Shaping a minibinder for a FAS1-like dehydratase domain

This site asks a small protein to satisfy several kinds of chemistry at once. It has greasy patches that exclude water, polar side chains that need partners when covered, and a strand edge with exposed backbone groups. The target is a FAS1-like dehydratase domain-containing protein from Actinomycetes.

Target sequence: MNTRSGDAVGPPEAGKRVFSSADPAIGTYDEALAHIGRRSPRYYGDVPVGEGAVKMFCAMVQDANPVYWDRGLAEQLFGGHVVPPALVQGTVLPLPWKPADDRPQSLAVFAVPLPGRTLINVSTEAVHQRPFFVGETVSYYDEVLDISPERRTRLGVGHFITTVFHYEDADEAPIATITNVMFRFGGEEA

The starting binder has 63 residues: MDIEELFFLMELYLQQLLSYRRDIKKNRKKPPWYTKVKGVELDLDDPDVRAVLAFIIRFYFGI

Here is the predicted structure of the unmutated complex.
Amino acid sequence: MNTRSGDAVGPPEAGKRVFSSADPAIGTYDEALAHIGRRSPRYYGDVPVGEGAVKMFCAMVQDANPVYWDRGLAEQLFGGHVVPPALVQGTVLPLPWKPADDRPQSLAVFAVPLPGRTLINVSTEAVHQRPFFVGETVSYYDEVLDISPERRTRLGVGHFITTVFHYEDADEAPIATITNVMFRFGGEEA
Amino acid sequence: MDIEELFFLMELYLQQLLSYRRDIKKNRKKPPWYTKVKGVELDLDDPDVRAVLAFIIRFYFGI
């Protein structure tokens, strides 16, 4: 008769575990609270955004804005070959492997200790402070802003993590700020 | 970076690009300096998802 108390029996299987020292940390909510405010080091992407990527992106989304198709107009209006703001995350995305990689990227959000191994994104909010340009050096780092108490959801029991990614230029001035709410689940109740 | 962590970052990027593509195709007017996107399950049979994947593959692997 009474099947519930919000018992979402059968939340998604806590995901398959991937071997790696960089797996999301396992621990308790009390341990996780000490991570609020922690940041990663600053990282630079391995492959800057080129002109080809701008055109391929605009073709993919069907963005006809002439500033992306006419370099002369872009120079006239922006003083440079402007990149669509949506590509900012791509400019810092690391290569999956490099020879002699003595400092691989490691983000603060992955170090937060919580019971579940599954991490998903719930929402993303982006604010773009300025345009950036083909060939420009962009850096980033993340920061853990908040970690919720245990919550029951359709996906299972877990914790929400609010993070922010800061994208900055070579002078450490803001280019974009991207705030994510993520959900960690798949622990003991998975 | 761990490959599973990189895959997670690529999935975040894919969700943002998918939202942008859909906004453009539906002629949704939004300020260019601000977006807010909800996470969605990705359907590999969805043509919009496939288009974004094709871009990401070409963008990331230089082909």
């Amino acid at each position: 008769m009474n099947t519930r108390s919000g018992d979402a029996v059968g939340p998604p299987e806590a995901g398959k575990r991937v071997f790696s020292s960089a797996d999301p940390a396992i621990g308790t909510y009390d341990e996780a609270l000490a991570h609020i405010g922690r940041r990663s080091p600053r990282y630079y992407g391995d492959v800057p955004v080129g002109e080809g990527a701008v055109k391929m992106f605009c073709a993919m989304v069907q963005d006809a804005n002439p500033v992306y198709w006419d370099r002369g107009l872009a120079e006239q209006l922006f003083g440079g070959h402007v990149v669509p703001p949506a590509l900012v995350q791509g400019t810092v995305l690391p290569l999956p492997w490099k020879p002699a990689d003595d400092r691989p990227q490691s983000l603060a959000v992955f170090a937060v200790p919580l019971p579940g191994r599954t991490l998903i994104n719930v929402s993303t909010e982006a604010v773009h402070q300025r345009p950036f340009f083909v060939g420009e050096t962009v850096s980033y780092y993340d920061e853990v802003l908040d970690i919720s108490p245990e919550r029951r959801t359709r996906l299972g029991v877990g914790h929400f993590i609010t993070t922010v990614f800061h994208y900055e230029d070579a002078d450490e001035a803001p280019i974009a700020t991207i705030t994510n709410v993520m959900f960690r689940f798949g622990g003991e109740e998975a | 970076m761990d490959i599973e962590e990189l895959f997670f970052l690529m999935e975040l990027y894919l969700q943002q690009l998918l939202s942008y593509r859909r906004d453009i195709k539906k002629n949704r007017k939004k300020p260019p300096w601000y977006t807010k996107v909800k996470g969605v399950e990705l359907d590999l049979d969805d043509p919009d998802v496939r288009a974004v994947l094709a871009f990401i593959i070409r963008f990331y692997f230089g082909i």

Every structure here is a computer model, and every effect on binding is predicted from such models, not measured.

The binder lays its first helix across the site, pairs a short strand with the target's strand from Val122 to His128, and rests a second helix near the target's Met56 and Met60. Each step makes replacements in the binder and is compared with the template, the best design up to that point.

Do Glu5Gln, Leu12Gln and Tyr13Gln make a better or a worse binder? All lie in the first helix, where Glu5 touches the target's Ala22 and Phe110, Leu12 its Asn121, and Tyr13 its Leu87, Gln89 and Gly90. A better binder is predicted, and it becomes the template. Gln12 hydrogen-bonds to the target's Gln89, Asn121 and Asn180, while Gln13 rests against Gln89 and Gln5 stays on Phe110. An amide can both donate and accept hydrogen bonds, so it plausibly suits this polar patch better than leucine, though the gain belongs to the three replacements together.

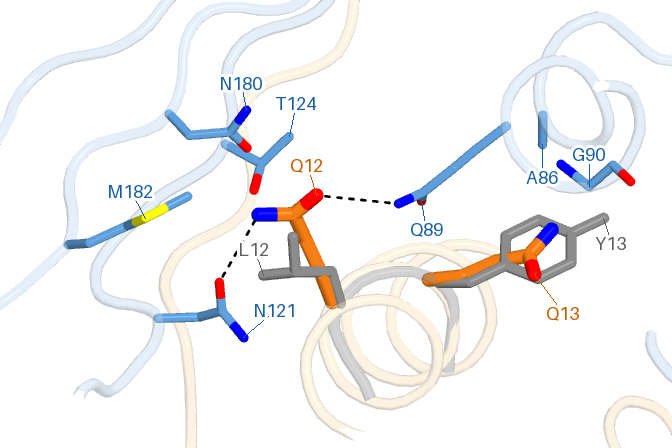
Leu12Gln and Tyr13Gln near the target's Gln89, Asn121 and Asn180, with old side chains gray, new ones orange and target residues blue. The close-ups each come from a single predicted structure, whose polar contacts are dashed; the description keeps to bonds found in a majority of the models.

What happens to binding in the Met1Ala, Leu42Val variant? In the binder's loops, Met1 lies against the target's Pro94, Gln105 and Leu107, with a backbone hydrogen bond to Gln105, and Leu42 touches its Val18. Predicted binding falls steeply. Ala1 only grazes the target's Asp23, and Valine 42 hardly reaches its Lys16 and Val18. Both side chains are shorter, and the lost nonpolar contact is a likely cause.

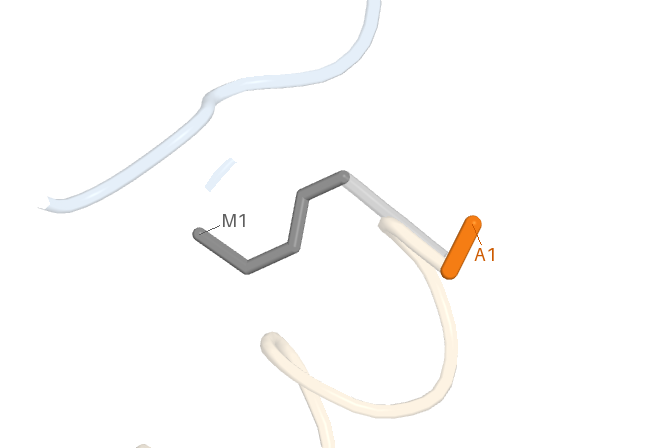
Met1Ala, with the old binder laid onto the new pose and no target residue near enough to draw.

Would Gln5Met, Leu9Phe and Glu41Tyr hurt how the binder sticks? In the first helix, Gln5 touches the target's Phe110 and Leu9 its Leu93 and Phe110, while Glu41, in a loop, has no steady partner. Yes, they are predicted to hurt badly. Met5 spreads onto the target's Gln105 and Leu107, Phe9 reaches its Tyr140 and Phe165, and Tyr41 hydrogen-bonds to its Gly10 backbone. However, the binder's Met1 loses its hold on Pro94 and Gln105. The added bulk may displace an existing anchor.

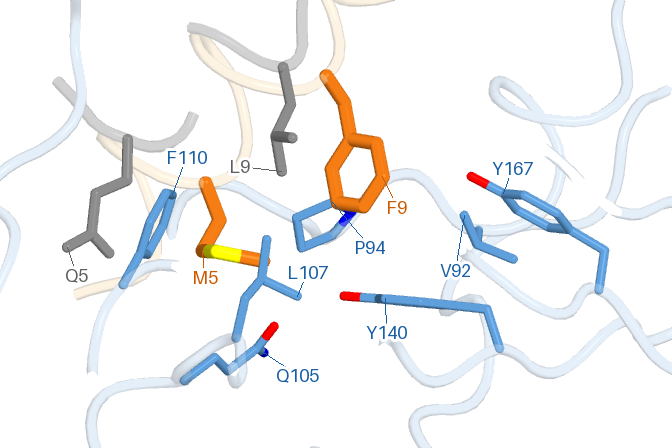
Leu9Phe and Gln5Met among the target's Pro94, Gln105, Leu107, Phe110 and Tyr140.

What happens to binding when the first helix carries Gln5Asn and Phe8Leu? Gln5 touches the target's Phe110, and Phe8 sits in a largely nonpolar pocket that includes its Phe110, Leu119, Ile120 and Met182. Binding probably deteriorates. Asn5 gains a hydrogen bond to the target's Ser21, but Leu8 leaves Phe110 and Ile120 and meets residues 19 to 21 instead. Leucine may fill this pocket less well than a broad aromatic ring.

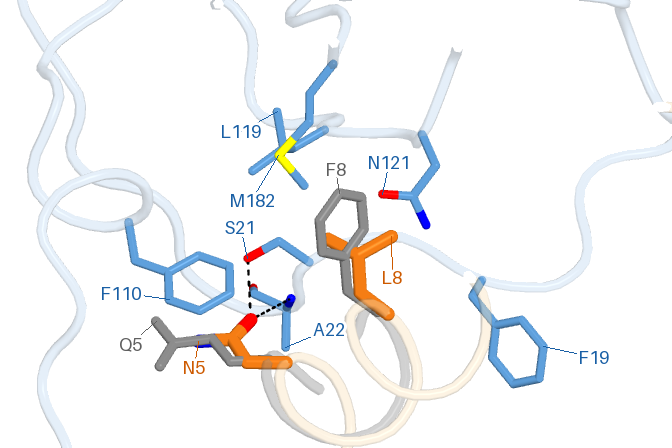
Phe8Leu and Gln5Asn beside the target's Ser21, Phe110, Leu119 and Met182.

Would you expect Gln5Glu, Thr35Met and Leu42Ile to destabilise the complex? Gln5 touches the target's Phe110, Thr35 in the binder's strand pairs backbones with its Ala126, and Leu42 meets its Val18. Yes, the complex is likely destabilised. Glu5 and Met35 keep those contacts, and Ile42 moves to the target's Arg17 and Phe19, while the binder's Met1 loses its backbone bond to Gln105. Restoring a negative charge near the target's Asp23 may cost something, but the contacts single out no cause.

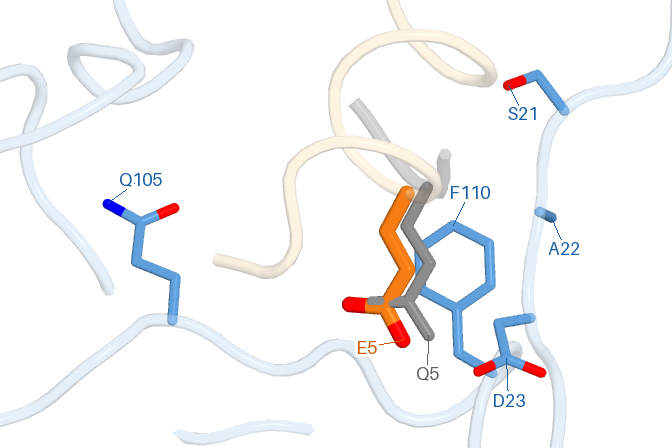
Gln5Glu near the target's Asp23, Gln105 and Phe110.

Is the Gln16Val, Leu17Gln variant likely to gain or lose affinity? In the first helix, Gln16 rests on the target's Thr124, and Leu17 on its Phe57 and Met60. It is predicted to gain affinity, and both replacements join the template. Val16 keeps the Thr124 contact, and Gln17 stays against Phe57 while hydrogen-bonding to the target's Ala86 backbone. Nearby, the binder's Gln13 gains a bond to the Gly90 backbone, although Gln12 loses its bond to Asn180. The pair may work by putting a compact nonpolar group against threonine and an amide within reach of backbone.

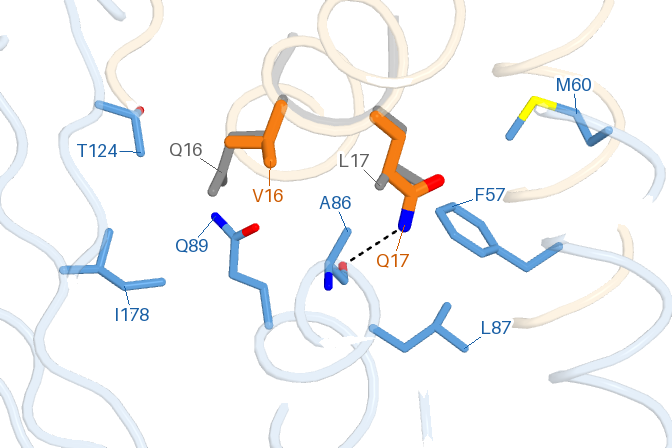
Leu17Gln and Gln16Val with the target's Phe57, Met60, Ala86 and Thr124.

Do Gln17Ile, Pro31Ile and Tyr60Phe improve or worsen the binder? Gln17 has the contacts just described, and Pro31, in a loop, has no steady ones. Tyr60, in the second helix, touches the target's Gly90 and Leu93 and hydrogen-bonds to its Pro94 backbone. The prediction is a worse binder. Ile31 finds the target's Phe78 and Pro85, but Ile17 and Phe60 keep only their packing, since neither side chain can hydrogen-bond. Either change could be responsible.

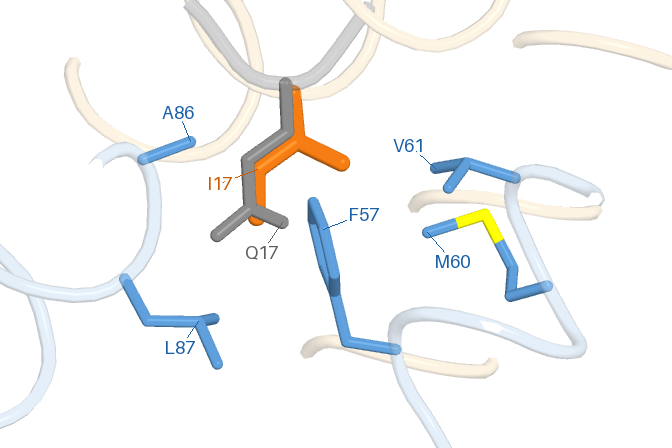
Gln17Ile beside the target's Phe57, Met60 and Ala86.

How does binding respond to Tyr34His, Thr35Ile and Ala51Glu? In the binder's strand, Tyr34 hydrogen-bonds to the target's Glu125 and touches its Val127, while Thr35 both pairs with and leans on its Ala126. Ala51, in the second helix, just brushes the target's Met60. Binding likely drops sharply. The model cannot place this variant reliably, so there are no new contacts to interpret. Disturbed strand pairing is one possibility.

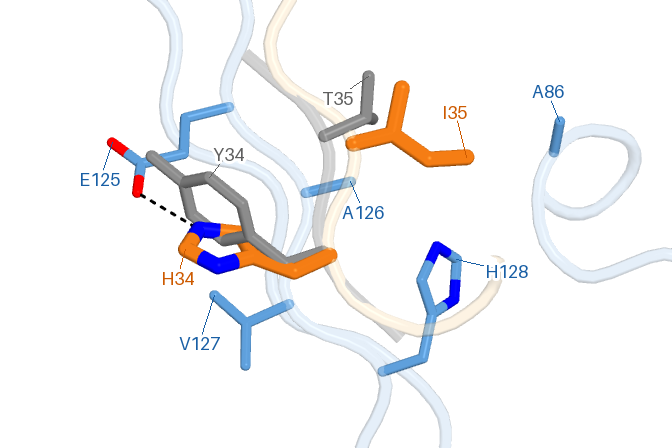
Tyr34His and Thr35Ile along the target's Glu125, Ala126 and Val127.

Would Thr35Ile with Tyr60Phe weaken the binder's grip? Thr35 lies against the target's Ala126, and Tyr60 bonds to its Pro94 backbone. Yes, a large loss is predicted, and again the binder's position is uncertain. Each replacement removes a hydroxyl, but suspicion leans toward Thr35Ile, which this variant shares with the previous one.

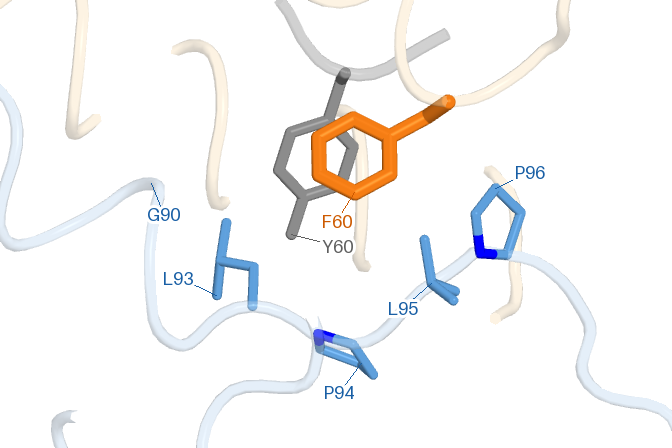
Tyr60Phe near the target's Leu93, Pro94 and Pro96, with the variant laid onto the earlier design's pose.

What becomes of binding when the binder carries Lys29Ser and Thr35Ile? Lys29 is a loop residue with no steady target contact, and Thr35 pairs with the target's Ala126. Binding probably deteriorates greatly, with no dependable placement of the binder. Isoleucine 35 is the common factor in these three steps. Like threonine, it branches close to the backbone and suits a strand, so its extra bulk or missing hydroxyl is the likelier trouble.

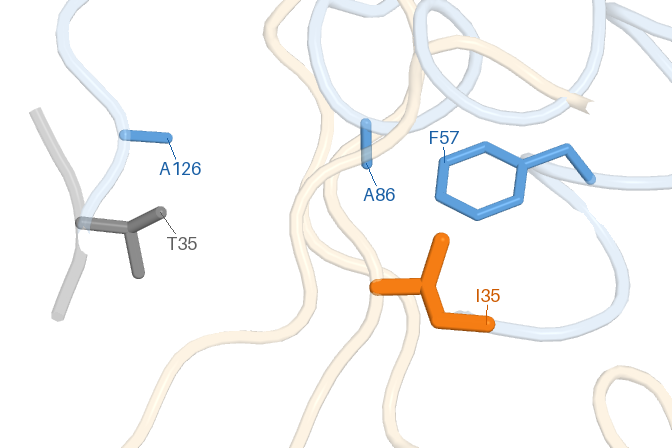
Thr35Ile near the target's Phe57, Ala86 and Ala126, with the variant laid onto the earlier design's pose.

Should Lys29Ser, Pro31Ile and Tyr60Phe destabilise the complex? Neither loop residue has a steady partner, while Tyr60 meets the target's Gly90, Leu93 and Pro94. No, predicted stability stays about the same, and the template is kept. Ser29 skims the target's Asn65, Ile31 touches its Phe78 and Pro85, and Phe60 lies on its Leu93 and Pro96. That these replacements are tolerated together points toward Thr35Ile and Gln17Ile in the earlier losses. Yet the binder's Gln17 loses its Ala86 bond here too, so that bond alone cannot explain glutamine's apparent value.

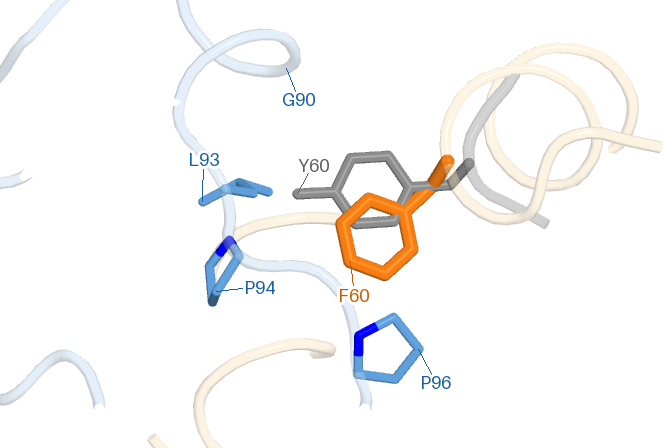
Tyr60Phe with the target's Gly90, Leu93, Pro94 and Pro96.

Will the Gln17Val, Glu41His variant gain or lose affinity? Gln17 meets the target's Phe57 and Ala86, and in the current template Glu41 hydrogen-bonds to its Lys16 backbone. It is likely to lose a great deal. Val17 touches the target's Phe57 and Met60, His41 scarcely reaches its Arg17, and the binder's Phe55 slips off Phe57 and Leu87. Valine, like isoleucine, fits a helix less comfortably than glutamine, and losing an acid beside a basic loop may add to the cost.

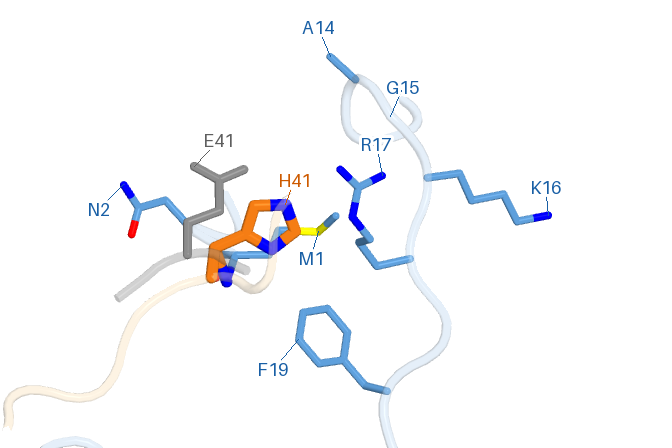
Glu41His next to the target's Gly15, Lys16 and Arg17.

Is the binder better or worse with Trp33Leu, Thr35Gln and Glu41Lys? Trp33, just before the strand, and Thr35 pair backbones with the target's His128 and Ala126, and Glu41 bonds to its Lys16 backbone. It is predicted to be much worse. Both backbone pairings survive and Leu33 touches His128, but Gln35 no longer leans on Ala126 and Lys41 has no steady partner. Lysine may be repelled by the target's Lys16 and Arg17, and polarity alone may not be enough at position 35.

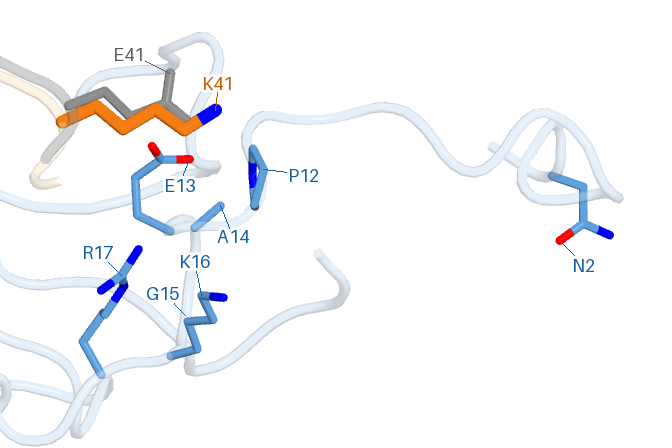
Glu41Lys near the target's Glu13, Lys16 and Arg17.

Which way does binding move with Phe7Leu, Pro32Glu and Lys38Ala? Phe7, in the first helix, has no steady target contact. Pro32, in a loop, grazes the target's Pro85 and His128, and Lys38, in the strand, grazes its Val122 and Ser123. Binding likely goes down. Leu7 and Ala38 change little at the interface. Glu32 hydrogen-bonds to the target's Tyr68 but sits close to its Asp63, so charge repulsion, or a floppier loop without proline, may outweigh the new bond.

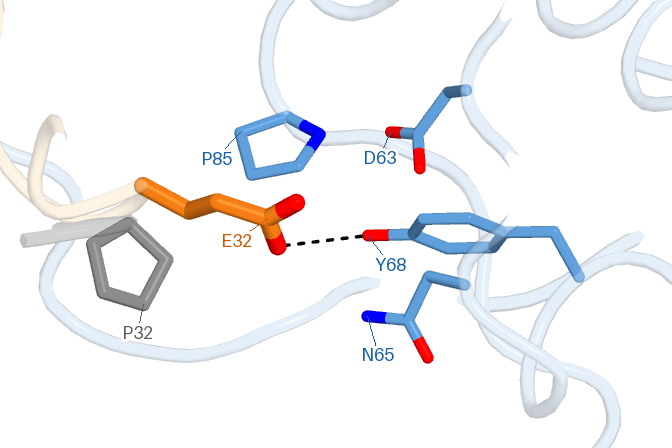
Pro32Glu near the target's Asp63, Tyr68 and Pro85.

Would Leu6Glu, Phe8Ala and Lys38Leu harm binding? In the first helix, Leu6 rests on the target's Leu93 and Pro96, and Phe8 fills the pocket by its Leu119 and Met182. Lys38 lies at the margin. Yes, they are predicted to harm it. Glu6 hardly reaches the target's Pro94, Ala8 retains only Phe110 and adds a backbone bond to Asn121, and Leu38 remains marginal. Uncovering two greasy patches is the likely cost, in keeping with the earlier loss when position 8 shrinks to leucine.

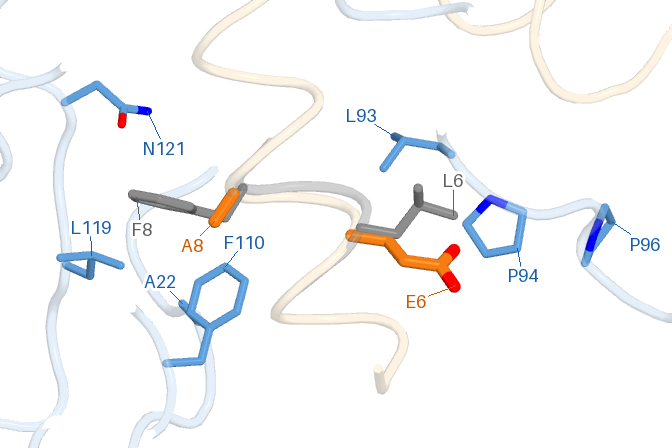
Phe8Ala and Leu6Glu with the target's Leu93, Pro96, Phe110 and Leu119.

What happens to binding when the strand carries Tyr34Glu and Lys36Arg? Both old residues touch the target's Glu125, and Tyr34 also hydrogen-bonds to it and covers its Val127. Binding probably weakens. Arg36 forms a salt bridge with Glu125, but Glu34 makes only glancing contact with the target's Ala126. The bridge apparently cannot make up for losing the tyrosine and placing an acid near another acid.

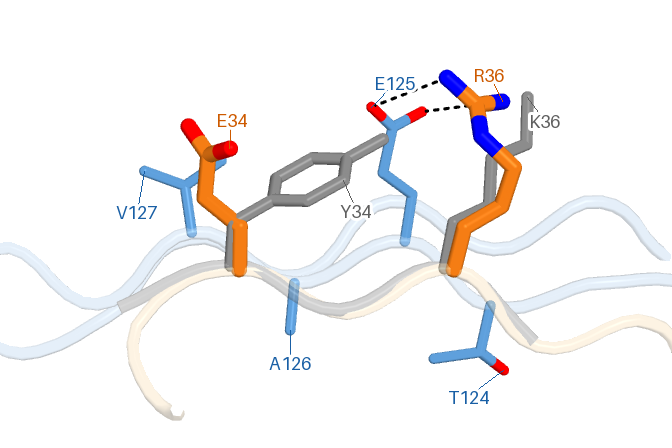
Tyr34Glu and Lys36Arg opposite the target's Glu125, Ala126 and Val127.

The best design overall is the template from the sixth step, carrying Glu5Gln, Leu12Gln, Tyr13Gln, Gln16Val and Leu17Gln. It is predicted to bind far better than the starting binder, and its interface is modelled with confidence.

Final sequence: MDIEQLFFLMEQQLQVQLSYRRDIKKNRKKPPWYTKVKGVELDLDDPDVRAVLAFIIRFYFGI

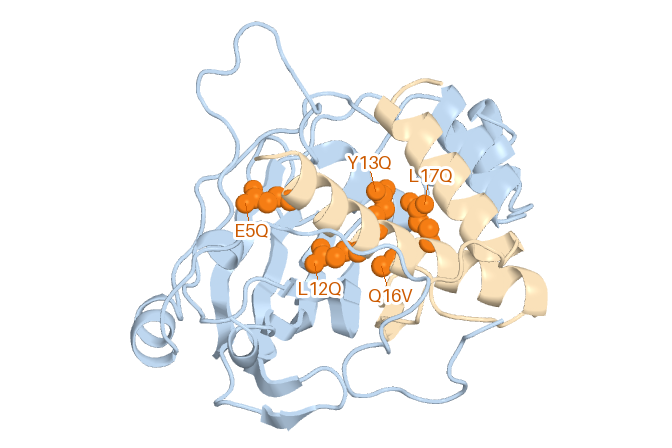
The whole final complex, with the target pale blue, the binder pale orange and the side chains that differ from the start as orange spheres.

Since every step combines replacements, preferences at single positions are inferences. The predictions favor a first helix that begins with nonpolar anchors: Met1, Leu6 and Leu9 against the target's Pro94, Leu93 and Leu107, and an aromatic Phe8 in the pocket by its Phe110, Leu119 and Met182. They also favor neutral glutamine at position 5, a compact Val16, and glutamines at 12, 13 and 17 facing the target's Asn121, Gln89 and Ala86.

Along the target's strand, they favor intact backbone pairing, with the binder's Tyr34 and small, polar Thr35, followed by Glu41 and Leu42 beside the target's Lys16 and Val18. The second helix covers the target's Met56, Phe57 and Met60 with nonpolar residues such as Phe55, and position 60 appears to accept tyrosine or phenylalanine. The predictions argue against shrinking the anchors, adding bulk at 5 and 9, putting valine or isoleucine at 17, enlarging residue 35, and bringing like charges together.